# Reading Mutations in a Nanobody Against a DUF2849 Protein

The target is a DUF2849 domain-containing protein from Acetobacteraceae.

Target sequence: MKRLSRPGEGEILLLTASRLLDGRIVWLGEGDHWHESIAEAVRFTYEEAGPALERALAEAEQKEVVAVYEVVARDTRPPEPVTTREAIRAHGPSVHPDFSYDHAPVREKEKVG

Starting nanobody: QWQLVESGGGLVQAGGSLRLSCTASGFILGSRNMGWYRQTAGNEREWVAFIFLGDNPIYADSVKGRFTISRDNAKNTVYLQMNSLKPEDTAVYYCATKRSYRGYKSSWGQGTPVTVSS

The two are predicted to dock like this:
């Protein structure tokens, strides 16, 4: 079992998943509702995220989501994931359709090519 | 100044019960997510019981059915009722809640030790 990522100064944890029916990236919001916009995500402290993740995993089948996990993000408006991969997920097809068509500009040196 | 103080720990025989208390001063506890953690020597703290806003508790699998988290807002206190204690429950118990100042840090108490003898 992997330990939760520890957020640094000014960082929080978000919970993300893929919606089973369509594969869309979703974020856990208030009232345990899953949203396509990262702006709706609940911001967890490290201490809150463990219990929250366990509940989200226990309810994943009922909520029709898969691959539930935590993402470290800066506590900004909207939250900004700290890794390039998660930043692209947050601002790609589910938030800015244009990014999904135009190839995100924040690609790293590891481009396929 | 913000403080959380745990109390109620001690020595108890296996099968016994203890009630831990976590009392806050300098802030109101009853409107916050908060939880109990425990720690053995050389290991990381692990969450044990957690209560979300709306009094929505969740428990670690190792304590389900034996431990109950609850609030008493009049006393600014959260409790952990621990029943059917096992030697494996031996640990220092801590409470924690989100610090309202920054929203991403937690405040911790100093802990209350619990020893469960076989």
């Amino acid at each position: 079992m992997k330990r939760l990522s520890r957020p640094g100064e000014g960082e929080i944890l978000l919970l993300t998943a893929s919606r089973l029916l369509d594969g869309r990236i979703v974020w856990l919001g208030e009232g345990d509702h899953w949203h396509e916009s990262i702006a709706e995500a609940v911001r967890f402290t490290y201490e809150e995220a463990g219990p929250a993740l366990e509940r989200a995993l226990a309810e994943a089948e009922q909520k029709e989501v898969v691959a539930v996990y935590e993402v470290v993000a800066r506590d900004t408006r909207p939250p900004e994931p700290v890794t390039t991969r998660e930043a692209i997920r947050a601002h790609g097809p589910s938030v800015h359709p244009d990014f999904s068509y135009d190839h995100a500009p924040v690609r790293e040196k590891e481009k396929v090519g | 100044q913000w403080q959380l103080v745990e109390s109620g720990g001690g020595l108890v025989q296996a099968g016994g019960s203890l009630r831990l208390s976590c009392t806050a001063s300098g802030f109101i506890l009853g409107s916050r997510n908060m939880g109990w953690y425990r720690q053995t020597a050389g290991n990381e703290r692990e969450w044990v019981a957690f209560i979300f806003l709306g009094d929505n508790p969740i428990y670690a699998d190792s304590v389900k059915g034996r431990f109950t988290i609850s609030r008493d807002n009049a006393k600014n206190t959260v409790y952990l009722q621990m029943n059917s204690l096992k030697p494996e429950d031996t640990a220092v118990y801590y409470c924690a809640t989100k610090r309202s100042y920054r929203g991403y840090k937690s405040s911790w108490g100093q802990g209350t030790p619990v020893t469960v003898s076989s």

The site is largely acidic. A target helix presents Glu47, Glu48, Glu54 and Arg55 around nonpolar Pro51 and Ala52, while loops supply Glu9, Gly10, Asp32, Arg43 and Thr45. Every complex here is a computed model, and every outcome is a prediction rather than a measurement.

All mutations are in the binder, whose variable loops are CDR1, CDR2 and CDR3. Numbering is sequential, following no antibody scheme. The starting nanobody is the first running best.

## p.Phe50Asn + p.Phe52Ile + p.Lys98Ser

Problem: What happens when two CDR2 phenylalanines become asparagine and isoleucine, and a CDR3 lysine becomes serine?

Solution: Predicted binding is reduced. In the running best, Phe50 and Phe52 flank target Pro51, while Lys98 forms a salt bridge with target Glu48 and hydrogen-bonds to the target's Arg43 backbone. Smaller replacements probably cannot maintain these contacts, though the variant has no reliable modeled position.

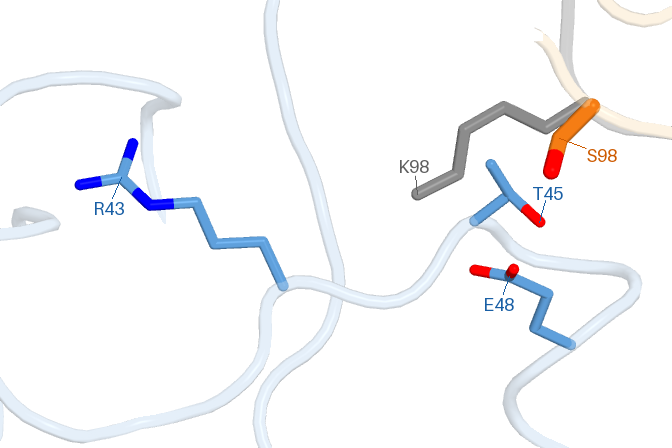
Here p.Lys98Ser is overlaid on the earlier pose, with the old side chain gray, the new one orange, and target Arg43, Thr45 and Glu48 blue. The close-ups each come from a single predicted structure, whose polar contacts are dashed; only those that persist from model to model count as bonds in the text.

## p.Phe52Lys + p.Lys98Leu + p.Tyr104Gly

Problem: How does a CDR2 lysine fare alongside leucine and glycine in CDR3?

Solution: This variant ranks far worse and cannot be placed confidently. Leucine cannot reproduce the Lys98 salt bridge, and glycine removes the Tyr104 side chain that lies against target Glu9 and Gly10. Losing the Phe52 ring may add to the cost.

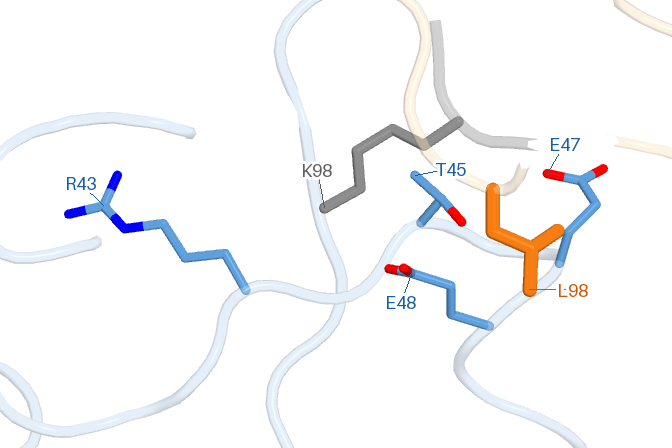
An overlay shows p.Lys98Leu near target Arg43, Thr45 and Glu48.

## p.Asn33Tyr + p.Phe52Glu + p.Tyr104Arg

Problem: What follows from tyrosine in CDR1, glutamate in CDR2 and arginine in CDR3?

Solution: Predicted binding is greatly reduced, and the new contacts are uncertain. Binder Asn33 originally hydrogen-bonds to target Glu48, where tyrosine may be too bulky. Glu52 would also bring negative charge toward an acidic helix.

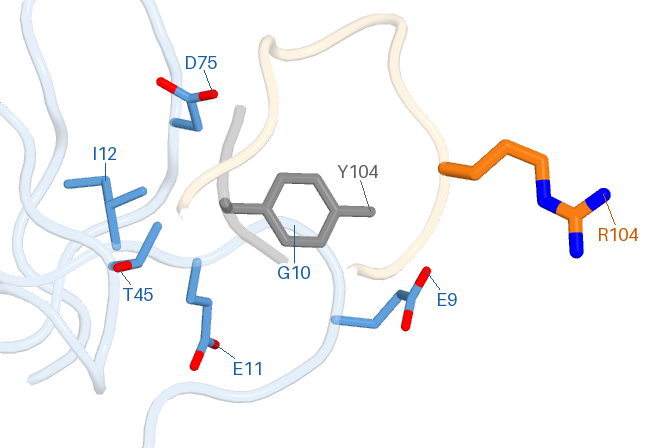
On the earlier pose, p.Tyr104Arg appears with target Glu9, Gly10 and Glu11.

## p.Ile58Leu + p.Tyr104Phe + p.Ser106Asp

Problem: How do conservative swaps in CDR2 and CDR3 combine with a CDR3 aspartate?

Solution: The combination ranks worse, with no dependable pose. Phenylalanine lacks the hydroxyl that likely provides Tyr104's hydrogen bond to target Glu9. Ser106 hydrogen-bonds to target Glu47, which aspartate could repel, and leucine may alter Ile58's fit against target Glu54 and Arg55.

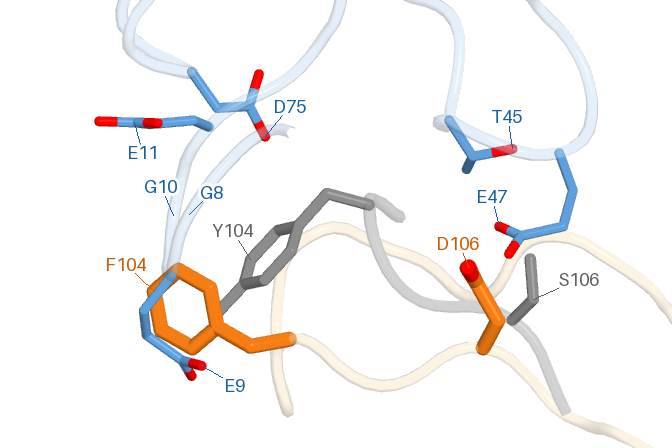
Superimposed p.Tyr104Phe + p.Ser106Asp are drawn with target Glu9, Gly10 and Glu47.

## p.Phe50Ile + p.Arg102Lys + p.Tyr104Leu

Problem: What if rings in CDR2 and CDR3 become branched side chains while a CDR3 arginine becomes lysine?

Solution: Predicted binding is sharply reduced. Binder Arg102 only grazes target Asp75, so the lost rings are likelier causes, including Phe50 against target Glu48 and Pro51. Without a trustworthy pose, this remains an inference.

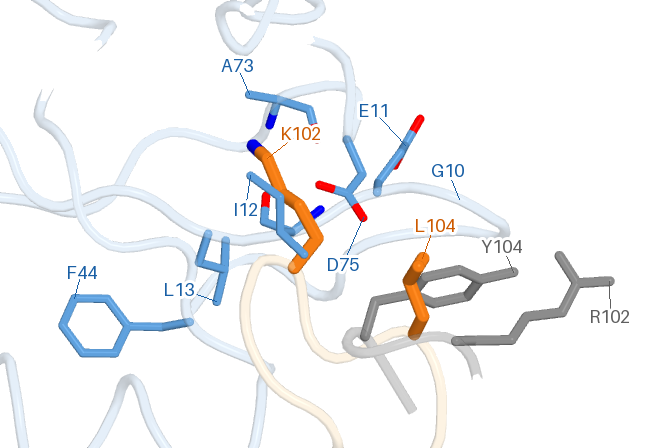
The overlay places p.Tyr104Leu + p.Arg102Lys among target Gly10, Ile12 and Asp75.

## p.Asn56Val + p.Gly103Asn + p.Tyr104Met

Problem: Where does a variant with valine in CDR2 and an asparagine-methionine pair in CDR3 rank?

Solution: It ranks far worse, and its placement is unresolved. Asn56 and Gly103 only brush target Arg55 and Thr45, respectively. Methionine lacks Tyr104's ring and hydroxyl, and replacing the neighboring glycine may restrict the loop's shape.

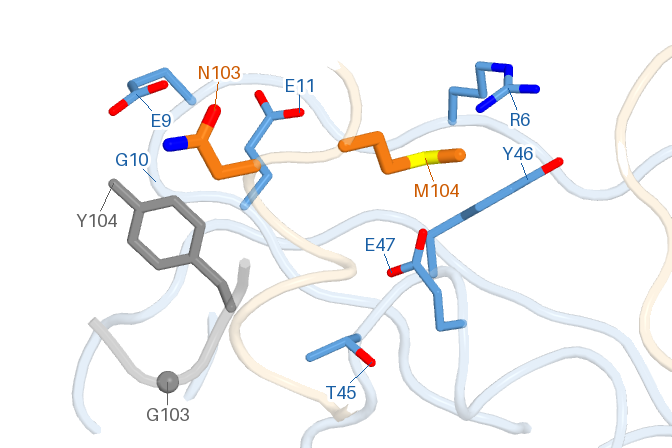
Target Glu9, Gly10 and Thr45 accompany the overlaid p.Tyr104Met + p.Gly103Asn.

## p.Phe50Ile + p.Tyr104Phe + p.Ser106Lys

Problem: What is the effect of isoleucine in CDR2 with phenylalanine and lysine in CDR3?

Solution: Predicted binding is strongly reduced. Lys106 could in principle pair with target Glu47, but no convincing complex emerges. Any attraction seems insufficient to offset losing the Phe50 ring and the hydroxyls of Tyr104 and Ser106.

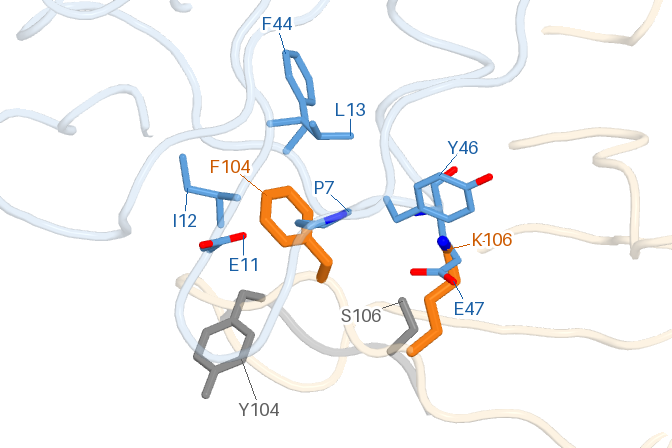
The earlier pose carries p.Tyr104Phe + p.Ser106Lys beside target Glu11, Phe44 and Glu47.

## p.Phe52Tyr + p.Lys98Ser

Problem: What results when a CDR2 ring gains a hydroxyl and a CDR3 lysine becomes serine?

Solution: The pair ranks far worse, leaving the geometry uncertain. Serine lacks the charge and reach that Lys98 uses at target Glu48 and Arg43. The added hydroxyl may also fit poorly where Phe52 meets target Pro51, Ala52 and Arg55.

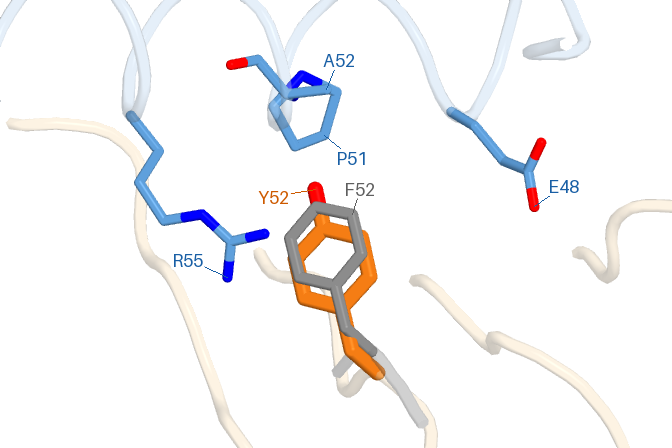
Overlaid p.Phe52Tyr is shown with target Pro51, Ala52 and Arg55.

## p.Phe52Glu + p.Tyr104Arg + p.Ser106Ala

Problem: How do glutamate in CDR2 and arginine in CDR3 perform with a CDR3 alanine?

Solution: Predicted binding is much reduced, with no settled pose. Both aromatic contacts give way to charged groups, which are costly to bury and may pack poorly. Alanine also removes the Ser106 hydroxyl beside target Glu47.

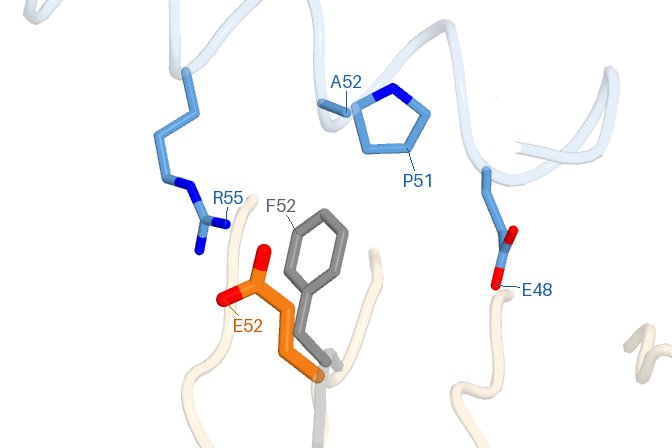
Target Glu48, Pro51, Ala52 and Arg55 surround the superimposed p.Phe52Glu.

## p.Ser31Asn + p.Ile58Val + p.Ser106Met

Problem: What comes of asparagine in CDR1, valine in CDR2 and methionine in CDR3?

Solution: Predicted binding is greatly improved, and all three mutations enter the running best. Met106 trades serine's hydrogen bond for broader packing across target Thr45, Glu47 and Glu48. Glutamates have nonpolar carbons beneath their charged tips, which may suit a flexible methionine.

Val58 rests against target Pro51 and Arg55, where isoleucine meets Glu54 and Arg55, and binder Lys64 gains a salt bridge to target Glu54. Binder position 31 makes no lasting contact before or after. The individual contributions cannot be separated.

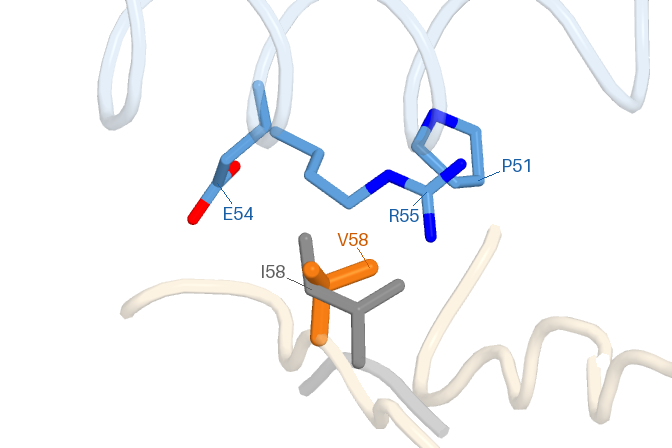
A close-up shows p.Ile58Val with target Pro51, Glu54 and Arg55.

## p.Phe52Lys + p.Val58Leu + p.Tyr104Gly

Problem: How does this running best respond to lysine and leucine in CDR2 plus glycine in CDR3?

Solution: The variant ranks far worse and lacks a credible pose. It removes Phe52's ring from the target helix and Tyr104's from target Gly10, plausibly loosening both areas. Leucine may also crowd the space Val58 occupies.

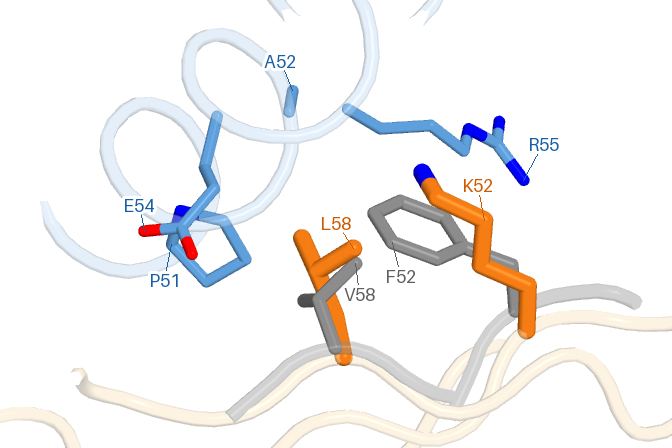
An overlay sets p.Phe52Lys + p.Val58Leu against target Pro51, Glu54 and Arg55.

## p.Asn56Tyr + p.Met106Lys

Problem: What do a CDR2 tyrosine and a CDR3 lysine do together?

Solution: Predicted binding is heavily reduced, and the new contacts cannot be assigned. Lysine is long like methionine, but its charged tip may suit the close packing against target Thr45, Glu47 and Glu48 poorly. Tyr56 also adds bulk near target Arg55.

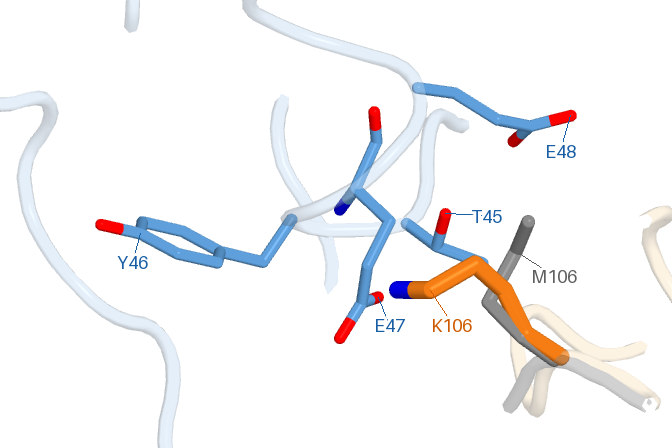
Superimposed p.Met106Lys lies near target Thr45, Glu47 and Glu48.

## p.Lys98His + p.Arg102Lys + p.Tyr104Asn

Problem: What is the outcome of placing histidine, lysine and asparagine in CDR3?

Solution: This set ranks far worse, without a reliable arrangement. Histidine is shorter than Lys98 and mostly neutral, so the bridge to target Glu48 probably disappears. Asparagine offers less packing surface than Tyr104, while Arg102 has no persistent contact to lose.

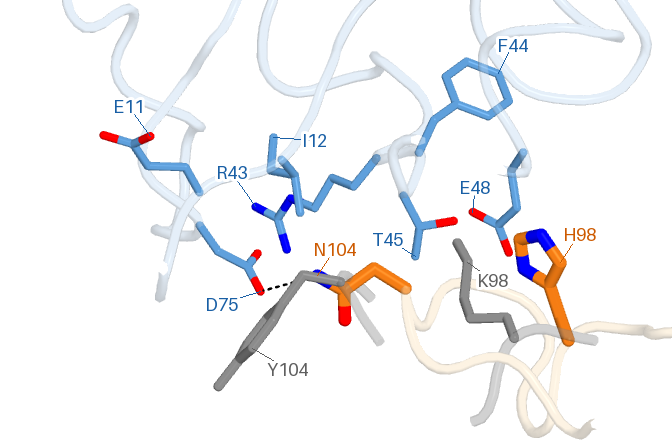
The view shows p.Tyr104Asn + p.Lys98His with target Arg43, Thr45 and Glu48.

## p.Phe50Met + p.Asn56Lys

Problem: How does the design fare with methionine and lysine in CDR2?

Solution: Predicted binding is improved, and both mutations join the running best. Met50 preserves phenylalanine's contacts with target Glu48 and Pro51, so a ring appears dispensable here. Where asparagine only skims target Arg55, Lys56 lies along it and forms a salt bridge with target Asp32. That attraction may outweigh repulsion from the arginine, although neither mutation is tested alone.

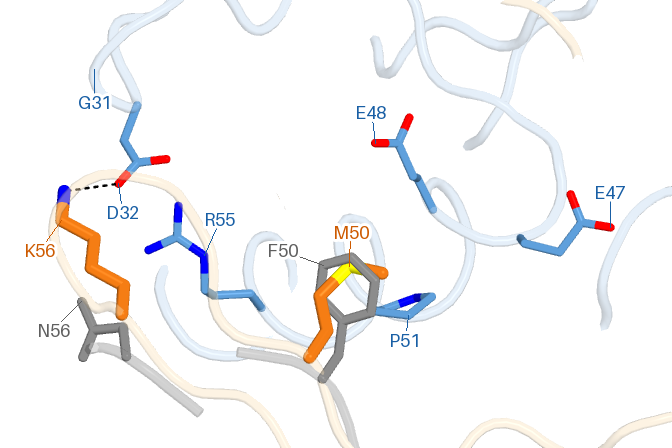
Target Asp32, Glu48, Pro51 and Arg55 frame p.Phe50Met + p.Asn56Lys.

## p.Asn33Tyr + p.Phe52Lys

Problem: What happens with tyrosine in CDR1 and another lysine in CDR2?

Solution: The result ranks far worse, and its orientation is uncertain. Asn33 now only lightly meets target Phe44 and Glu48, but tyrosine could crowd them. Lys52 would replace aromatic packing with a positive charge beside target Arg55.

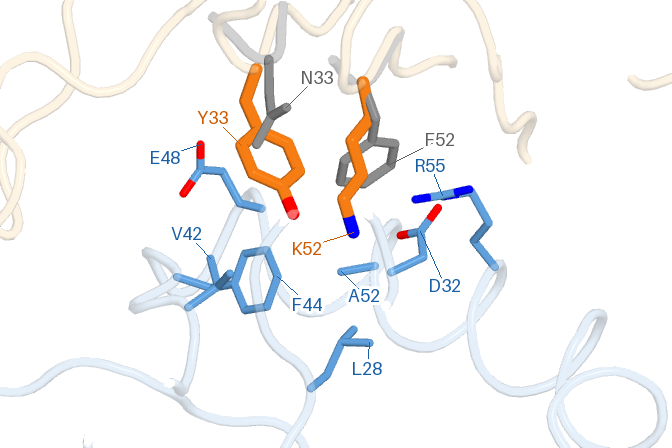
Overlaid p.Phe52Lys + p.Asn33Tyr appear with target Phe44, Glu48, Ala52 and Arg55.

## p.Tyr104Leu + p.Met106Tyr

Problem: What if CDR3 exchanges a tyrosine for leucine and its methionine for tyrosine?

Solution: Predicted binding is greatly reduced. Leucine's side chain cannot hydrogen-bond to target Glu9, and a rigid ring may not fit where Met106 does. No secure pose is available to distinguish these explanations.

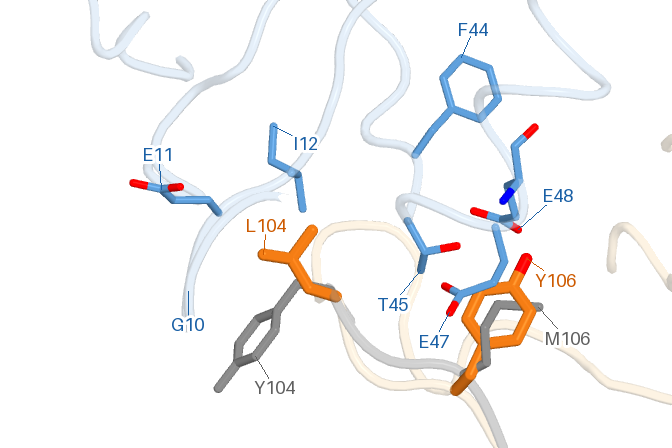
On the earlier pose, p.Tyr104Leu + p.Met106Tyr are drawn with target Gly10, Thr45 and Glu47.

## The overall best design

The best design carries p.Ser31Asn + p.Phe50Met + p.Asn56Lys + p.Ile58Val + p.Ser106Met. It ranks far better than the start, and its interface is predicted with moderate confidence.

Final sequence: QWQLVESGGGLVQAGGSLRLSCTASGFILGNRNMGWYRQTAGNEREWVAMIFLGDKPVYADSVKGRFTISRDNAKNTVYLQMNSLKPEDTAVYYCATKRSYRGYKMSWGQGTPVTVSS

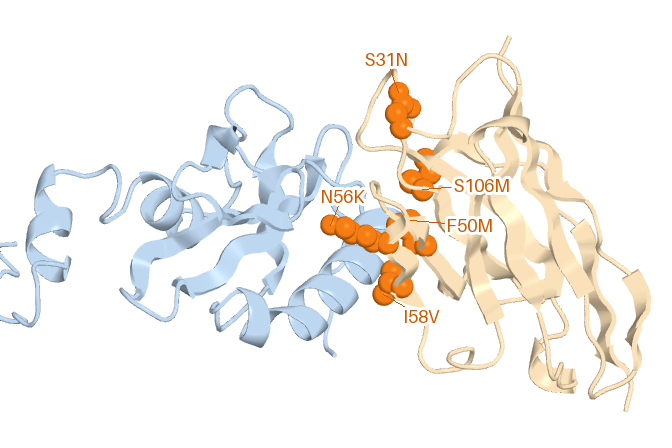
The whole final complex shows the target in pale blue, the binder in pale orange and the mutated side chains as orange spheres.

## What this target wants from a binder

The predictions favor nonpolar cover around target Pro51, supplied by binder Trp47, Met50, Phe52 and Val58. Around target Glu47, they favor flexible Met106 alongside the framework's Tyr37 and Trp108, though no framework residue is varied.

Polar groups appear most useful with a specific partner: binder Lys98 with target Glu48, binder Lys56 with target Asp32, and binder Tyr104 and Lys105 with target Glu9.

The predictions disfavor every combination that replaces binder Phe52, Lys98 or Tyr104, or puts a charge or ring at position 106. Because mutations always come in groups, these are patterns rather than isolated effects. They suggest that even on this acidic surface, positive charge belongs where it can reach a carboxylate without displacing nonpolar packing.